# A helical minibinder against a grass pectinesterase inhibitor domain

The target was a pectinesterase inhibitor domain-containing protein from Poaceae, possibly a single domain of it: MKLLQALCPLVFLLACSTSNASVLQDACKSFAAKHPETGYYAYCIKFFQADKGSGSADKRGLAAIAVKITGAAAKSTAQHIAALRASEKDTKRLAGLKDCSEVYSQAVDQTGVAAKGIASATPRGRADAVTALSAVEDAPGTCEQGFQDLGVPSPLASEDAEFRKEASIALSVTEAL

The starting design was a 73-residue minibinder: DDDDDLDAAIESLRKELAFLMEALAFLERIADDDDDDDDDDEDEDIRSILYRIPLKIDIIRLRIERLEEIKKQ

In silico complex, binder last:
Amino acid sequence: MKLLQALCPLVFLLACSTSNASVLQDACKSFAAKHPETGYYAYCIKFFQADKGSGSADKRGLAAIAVKITGAAAKSTAQHIAALRASEKDTKRLAGLKDCSEVYSQAVDQTGVAAKGIASATPRGRADAVTALSAVEDAPGTCEQGFQDLGVPSPLASEDAEFRKEASIALSVTEAL
Amino acid sequence: DDDDDLDAAIESLRKELAFLMEALAFLERIADDDDDDDDDDEDEDIRSILYRIPLKIDIIRLRIERLEEIKKQ
């Protein structure tokens, strides 16, 4: 038993060091593996840089951090939509922006549900969080569909694309719990 | 023209709404009849669908309402 641990020379220390890759690195590798496009690992690492605690978090802490970052992004997007609504004069674009306000309000609420589920540290809480985050990931596509249905260009295409990736990270990390 | 486009969009959304409401009722009936299955093997996919369909329904209803408001102008 103890001999395997005692037989960890410099070569084993290097292997042990690689096997001690952070929870963050492992989570972002798993996320990138589900998205074969290049740059998804680097994007995931950069996403977590928004919170200083990411580098030392365990899996549950990392999931909570991802949900916090995603929730803040939903709120920021909702504020941007409110600013666009205040000055929009085209009736169809305004209707689309009002749809997106409701969509991102739901997303904010659902990130709150997810955070509570993660914090519960139970299999049911994890399942609830995954379900809520799946709804959060749906939000940007639902917003974009509203502009497409009205036949007008989306003023939120870039923000919706970014939010989808952020929600996907939060979902991926939470699914791994 | 624009009114024809709005009518087509509203009709398409009403069909989607009807489909989602029927799917929700069907899945809720199945979940109620199979409570034993939840004890043996909880199906996260079915639970996720039952949760997400009402959220989509809420958005589609609001979208229909907003398109109808545009028509009244």

The binder laid its second helix along a helical face of the target. The site ran from the target's Thr91 and Lys92, through an acidic stretch containing Asp99, Glu102, Asp138 and Asp149, to Gln110, Thr131 and Arg126. All structures and binding effects here are computational estimates that only experiments could confirm. Each variant was built on the best design so far, the incumbent, and compared with it.

## Along the binder's second helix

The first replacement was L55F, at a leucine that rested against the target's Gln106. Predicted affinity was lower. The phenylalanine reached the target's Val103 as well as Gln106, but the binder's Arg47 lost contacts with the target's Arg124 and Asp128, and its Ile59 left Glu102. The larger ring may have shifted the helix.

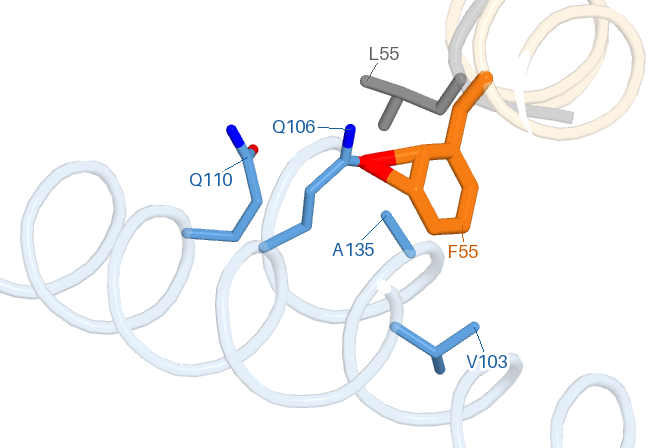
L55F beside the target's Val103, Gln106, Gln110 and Ala135, with the old side chain gray, the new one orange and target residues blue. Here and below, any dashes link polar atoms that lie close in one sampled model; the description keeps to bonds found in a majority of the models.

Y51M, R52H, R66Y and I70Q came together. Tyr51 had hydrogen-bonded to the target's Gln110 and leaned on Thr131, Arg52 and Arg66 had formed salt bridges with its Asp138 and Asp99, and Ile70 had met its Thr91. Computed binding went down sharply, and no reliable pose emerged. Removing two positive charges from opposite an acidic surface was a plausible cause, though no single replacement could be blamed.

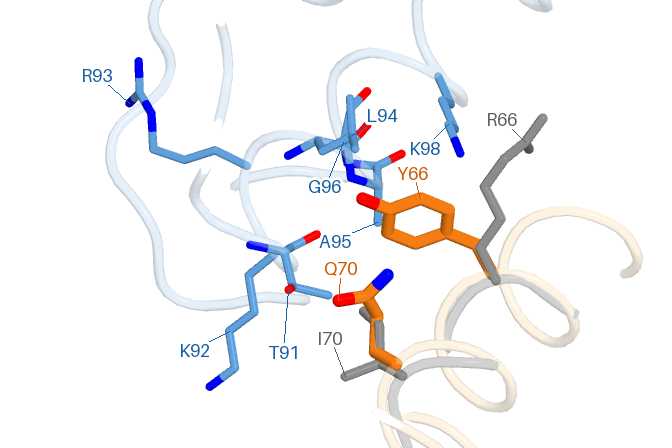
R66Y and I70Q, laid onto the earlier design's pose, near the target's Thr91, Lys92, Ala95 and Lys98.

Q73H altered the binder's terminal residue, which had no lasting contact with the target. Predicted binding was essentially unchanged, and the incumbent stayed. The histidine found no partner either, while the binder's distant Glu44 lost its salt bridge to the target's Arg126 at no evident cost.

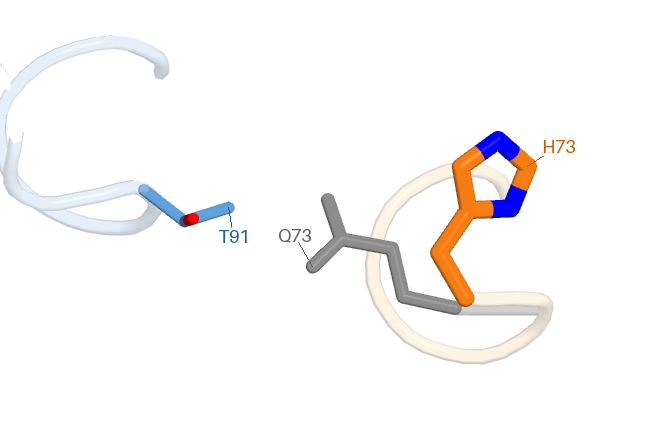
Q73H, with the target's Thr91.

The next variant combined L6M, E44A, L62F and I70W. On the target, Leu6 had grazed Leu150, Glu44 had paired with Arg126, Leu62 had lain against Glu102, and Ile70 against Thr91. It was inferior by the score, and its placement was uncertain. The two bulky aromatics may have fitted this largely polar surface poorly.

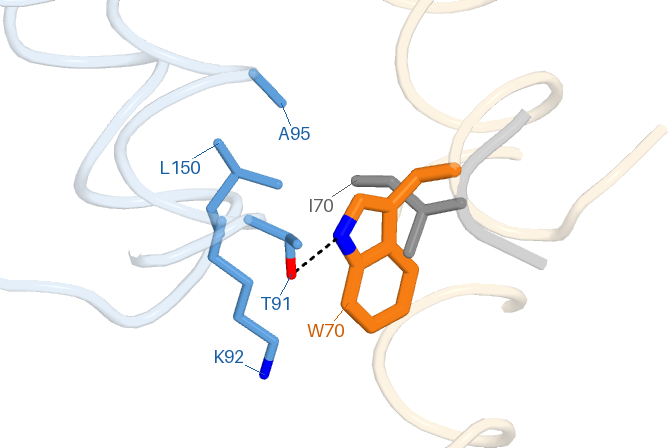
I70W near the target's Thr91, Lys92, Ala95 and Leu150.

E42D, E44A and I59R followed. Glu42 had no regular partner and Glu44 had its bridge to the target's Arg126, while Ile59 nestled among the target's Glu102, Val103, Gln106 and Thr142. The variant was predicted to bind much worse and could not be placed reliably. Even with acids nearby, a long, charged arginine probably suited that enclosed spot less than a compact hydrophobic side chain.

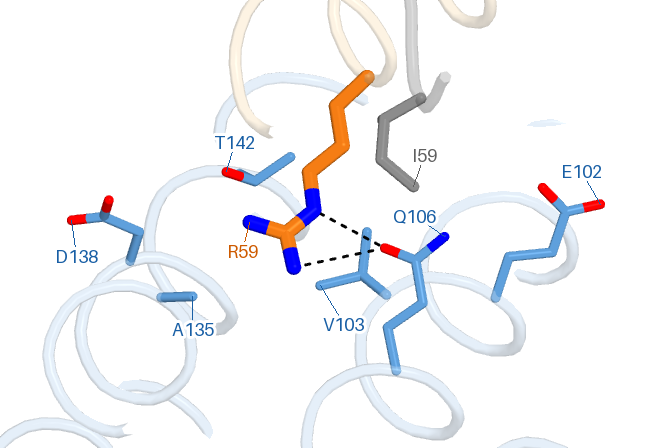
I59R among the target's Glu102, Val103, Gln106, Asp138 and Thr142.

## Around the target's Thr131 and Ser134

S48K replaced a serine that only brushed the target's Thr131 and Ser134. The change was computed to be favorable, and this variant became the incumbent. The lysine lay along both residues and formed a salt bridge with the target's Glu175. The binder's Tyr51 also gained contact with the target's Ala132, although its Arg52 lost the bridge to Asp138 and its Glu44 now sat near the like-charged Glu175. Made alone, the replacement earned the credit, probably because lysine offered both a hydrocarbon stem for packing and enough length to reach the acid.

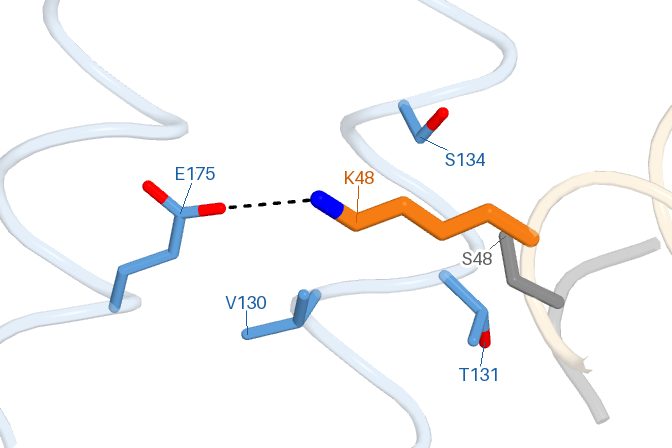
S48K with the target's Val130, Thr131, Ser134 and Glu175.

R47W, Y51M, R52E and D58S were then tried. Arg47 had touched the target's Thr131, Tyr51 had bonded to Gln110 while covering Thr131, Ala132 and Ala135, Arg52 had bonded to Ser134 beside Asp138, and Asp58 had skimmed Gln106. Predicted affinity was far lower, with no dependable pose. Methionine lacked the tyrosine's ring and hydroxyl, and a glutamate at position 52 would have faced the target's Asp138, so either could have contributed.

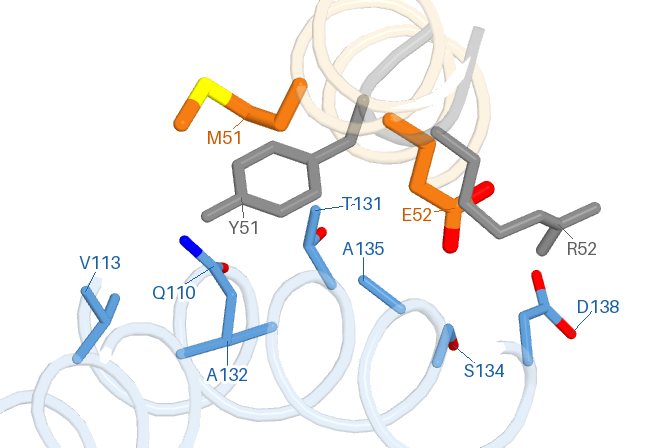
Y51M and R52E near the target's Gln110, Thr131, Ser134, Ala135 and Asp138.

## The target's acidic stretch and its flanks

Another variant carried L13M, E44R, I59E and L67F. Leu13 had been at the fringe of the target's Asp149, Glu44 had sat by Arg126, Val130 and Glu175, Ile59 had filled its niche at Val103, and Leu67 had met Leu150. The set was computed to be strongly unfavorable, leaving the pose unresolved. Glutamate at position 59 would have put an acid next to the target's Glu102. With either charge there, the variant had fared badly, which suggested a need for hydrophobic packing, though neither was tested alone.

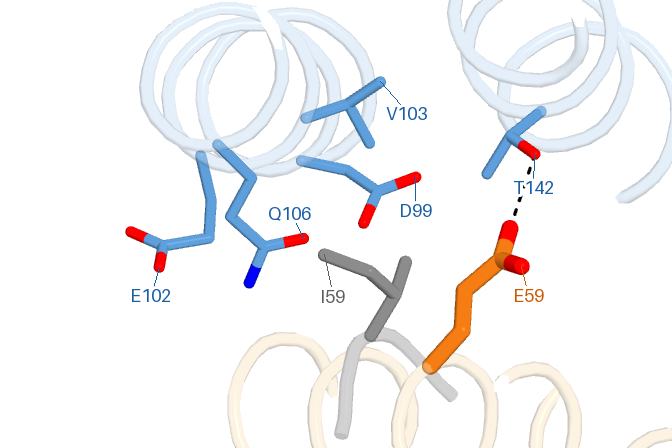
I59E among the target's Asp99, Glu102, Val103, Gln106 and Thr142.

A9R, D58P, R63P and R66V changed both helices. Ala9 and Asp58 had made glancing contact with the target's Asp149 and Gln106, respectively. Arg63 had bridged its Asp99 and Asp149, and Arg66 had paired with Asp99 beside Lys98. This variant was far inferior by the score and had no credible placement. Two prolines probably disrupted the main binding helix, and both charged partners of the target's Asp99 were gone.

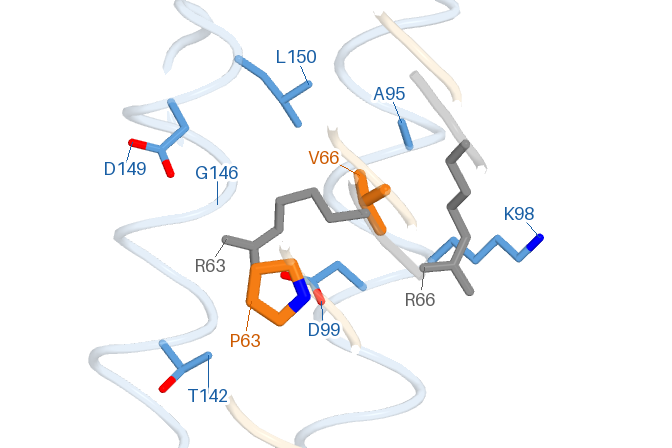
R63P and R66V near the target's Lys98, Asp99, Thr142, Gly146 and Asp149.

Next came A9M, K48E and R66H, at the alanine near the target's Asp149 and the residues paired with its Glu175 and Asp99. Computed binding fell steeply, and the binder's position was again uncertain. The charge reversal at position 48 would have turned attraction to the target's Glu175 into repulsion, while a shorter, mostly neutral histidine was unlikely to hold its Asp99.

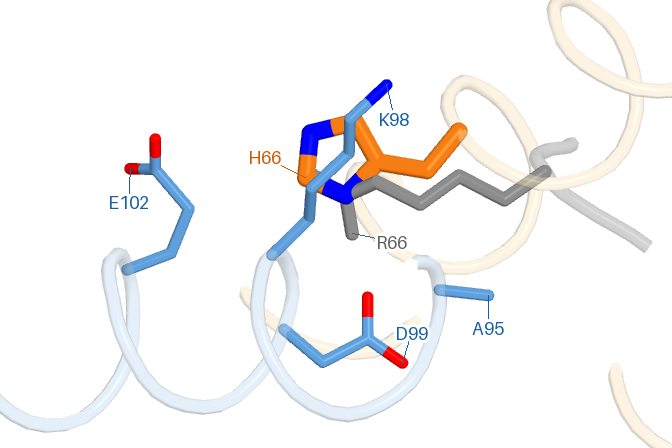
R66H with the target's Ala95, Lys98, Asp99 and Glu102.

A9V, E16R and E44Q were introduced together. Ala9 had scarcely reached the target's Asp149, and Glu16 had sat close to that same acid. Glu44 had bridged the target's Arg126 and touched Val130, but also lay near Glu175. Predicted affinity was higher, so all three were carried forward. Val9 now pressed against the target's Asp149 and Arg16 formed a salt bridge with it, while Gln44 kept the Val130 contact and gave up Arg126. Relief of two like-charge encounters was a likely reason, although the individual contributions were not separated.

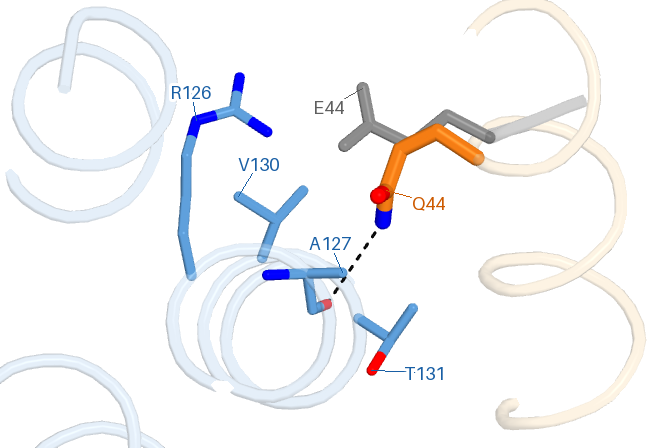
E44Q beside the target's Arg126, Ala127, Val130 and Thr131.

S12M, R47A, K56Q and L62K made up the following variant. Ser12 had lacked a stable contact, Arg47 had been near the target's like-charged Arg124, Lys56 had bridged Asp138 and hydrogen-bonded to Thr142, and Leu62 had rested on Glu102. It was predicted to bind better and became the incumbent. Met12 reached the target's Asp149, Ala47 removed the opposition to Arg124, and Lys62 added a salt bridge to Glu102 while still lying against it. Gln56 kept only the Thr142 bond, but the binder's Arg52 regained its bridge to Asp138. The binder's Ile59 and Arg63 slipped from the target's Thr142 and Gly146, respectively. Better charge matching may have outweighed those losses, but the gain belonged to the group.

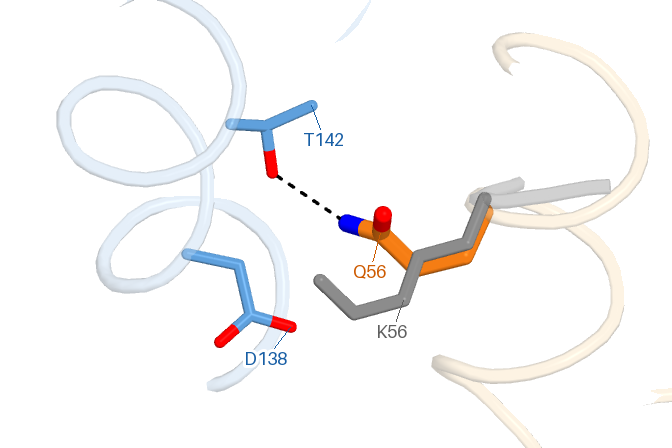
K56Q with the target's Asp138 and Thr142.

## The binder's N-terminus and central face

D2E lengthened an acid that had paired with the target's Lys92 in the starting design but no longer had a consistent partner. Computed binding held about level, and the replacement was not kept. The glutamate made no lasting contact either, as might be expected of a conservative change at the edge.

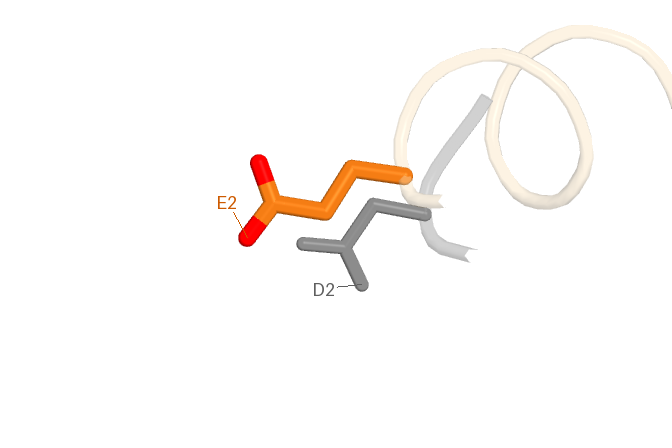
D2E, with no target residue close enough to be drawn.

A23F, Y51H, R63Q and R66K were tested as a set. Ala23 had made no regular contact, Tyr51 had occupied the target's Gln110 and Thr131 patch, and the two arginines had shared its Asp99, with Arg63 also reaching Asp149. The result was computed to be very unfavorable, and no trustworthy pose was found. Lysine preserved the charge at position 66, but glutamine could not replace the salt bridges of Arg63, and histidine may have been too short to stand in for tyrosine.

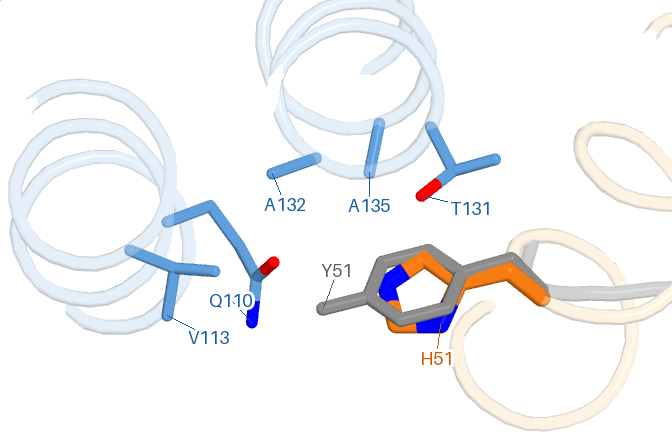
Y51H, laid onto the earlier design's pose, near the target's Gln110, Val113, Thr131, Ala132 and Ala135.

Y51K, R52E, Q56M and L67M replaced the tyrosine at the target's Gln110, the arginine bridging its Asp138, the glutamine bonded to its Thr142 and the leucine against its Leu150. Predicted affinity went down. Lys51 still bonded to the target's Gln110 and touched Thr131, but left Ala132 and Ala135. Glu52 hydrogen-bonded to the target's Ser134 and Ala135 backbone, yet faced Asp138 with the same charge. Met56 met Thr142 without a hydrogen bond, and Met67 stayed on Leu150. The binder's Asp5 and Met12 also lost the target's Lys92 and Asp149, respectively. Thinner packing and charge repulsion probably outweighed the new bonds.

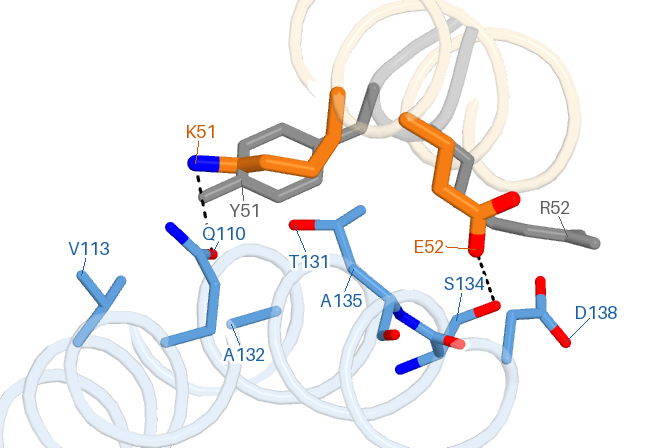
Y51K and R52E with the target's Gln110, Thr131, Ala132, Ser134, Ala135 and Asp138.

L55F was tried again on the newer incumbent, where the leucine still lay against the target's Gln106. The two designs were about equal by the score, and leucine stayed. This time the ring touched the target's Gln106, Gln110 and Ala135, and the binder's Ile59 regained Thr142. The extra contacts did not explain the flat result. The effect of phenylalanine seemed to depend on the surrounding design, but it helped in neither setting.

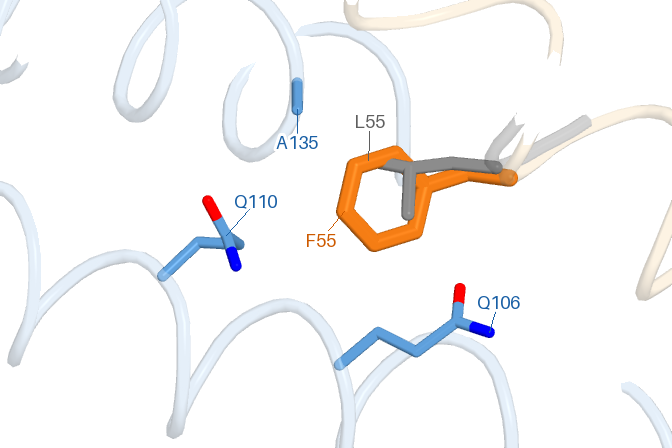
L55F beside the target's Gln106, Gln110 and Ala135.

## What the predictions favored at this site

The best design carried A9V, S12M, E16R, E44Q, R47A, S48K, K56Q and L62K. It was far superior to the start by the score, and its interface was modelled with confidence.

Its sequence was: DDDDDLDAVIEMLRKRLAFLMEALAFLERIADDDDDDDDDDEDQDIAKILYRIPLQIDIIRKRIERLEEIKKQ

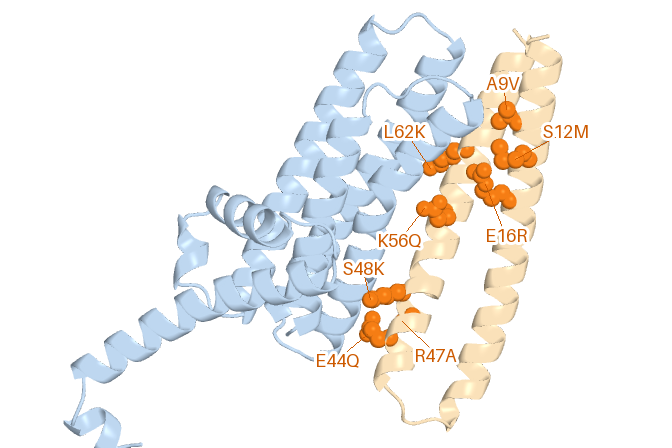
The final complex, with the target pale blue, the binder pale orange and the side chains that differ from the start as orange spheres.

The predictions favored long, positive binder side chains opposite the target's acids: Lys48 at Glu175, Arg52 at Asp138, Lys62 at Glu102, Arg63 and Arg66 at Asp99, and Arg16 and Arg63 at Asp149. Only Lys48 was isolated as a gain. The rest of this pattern was inferred from contacts and grouped replacements.

Between those charges, the models favored the binder's Tyr51 for its hydrogen bond to the target's Gln110 and its broad packing. They also kept aliphatic binder residues at Leu55, Ile59, Leu67 and Ile70, facing the target's Gln106, Val103, Leu150 and Thr91, respectively. Val9 and Met12 extended the first helix's contact with the target's Asp149, and neutral residues at binder positions 44 and 47 avoided nearby like charges.

The features to avoid, by these predictions, were acids at binder positions 16, 48 and 52, either charge at 59, prolines in the second helix, and the loss of Tyr51 or the arginines facing the target's Asp99. Added aromatic bulk brought no predicted gain, nor did the replacements at the binder's ends.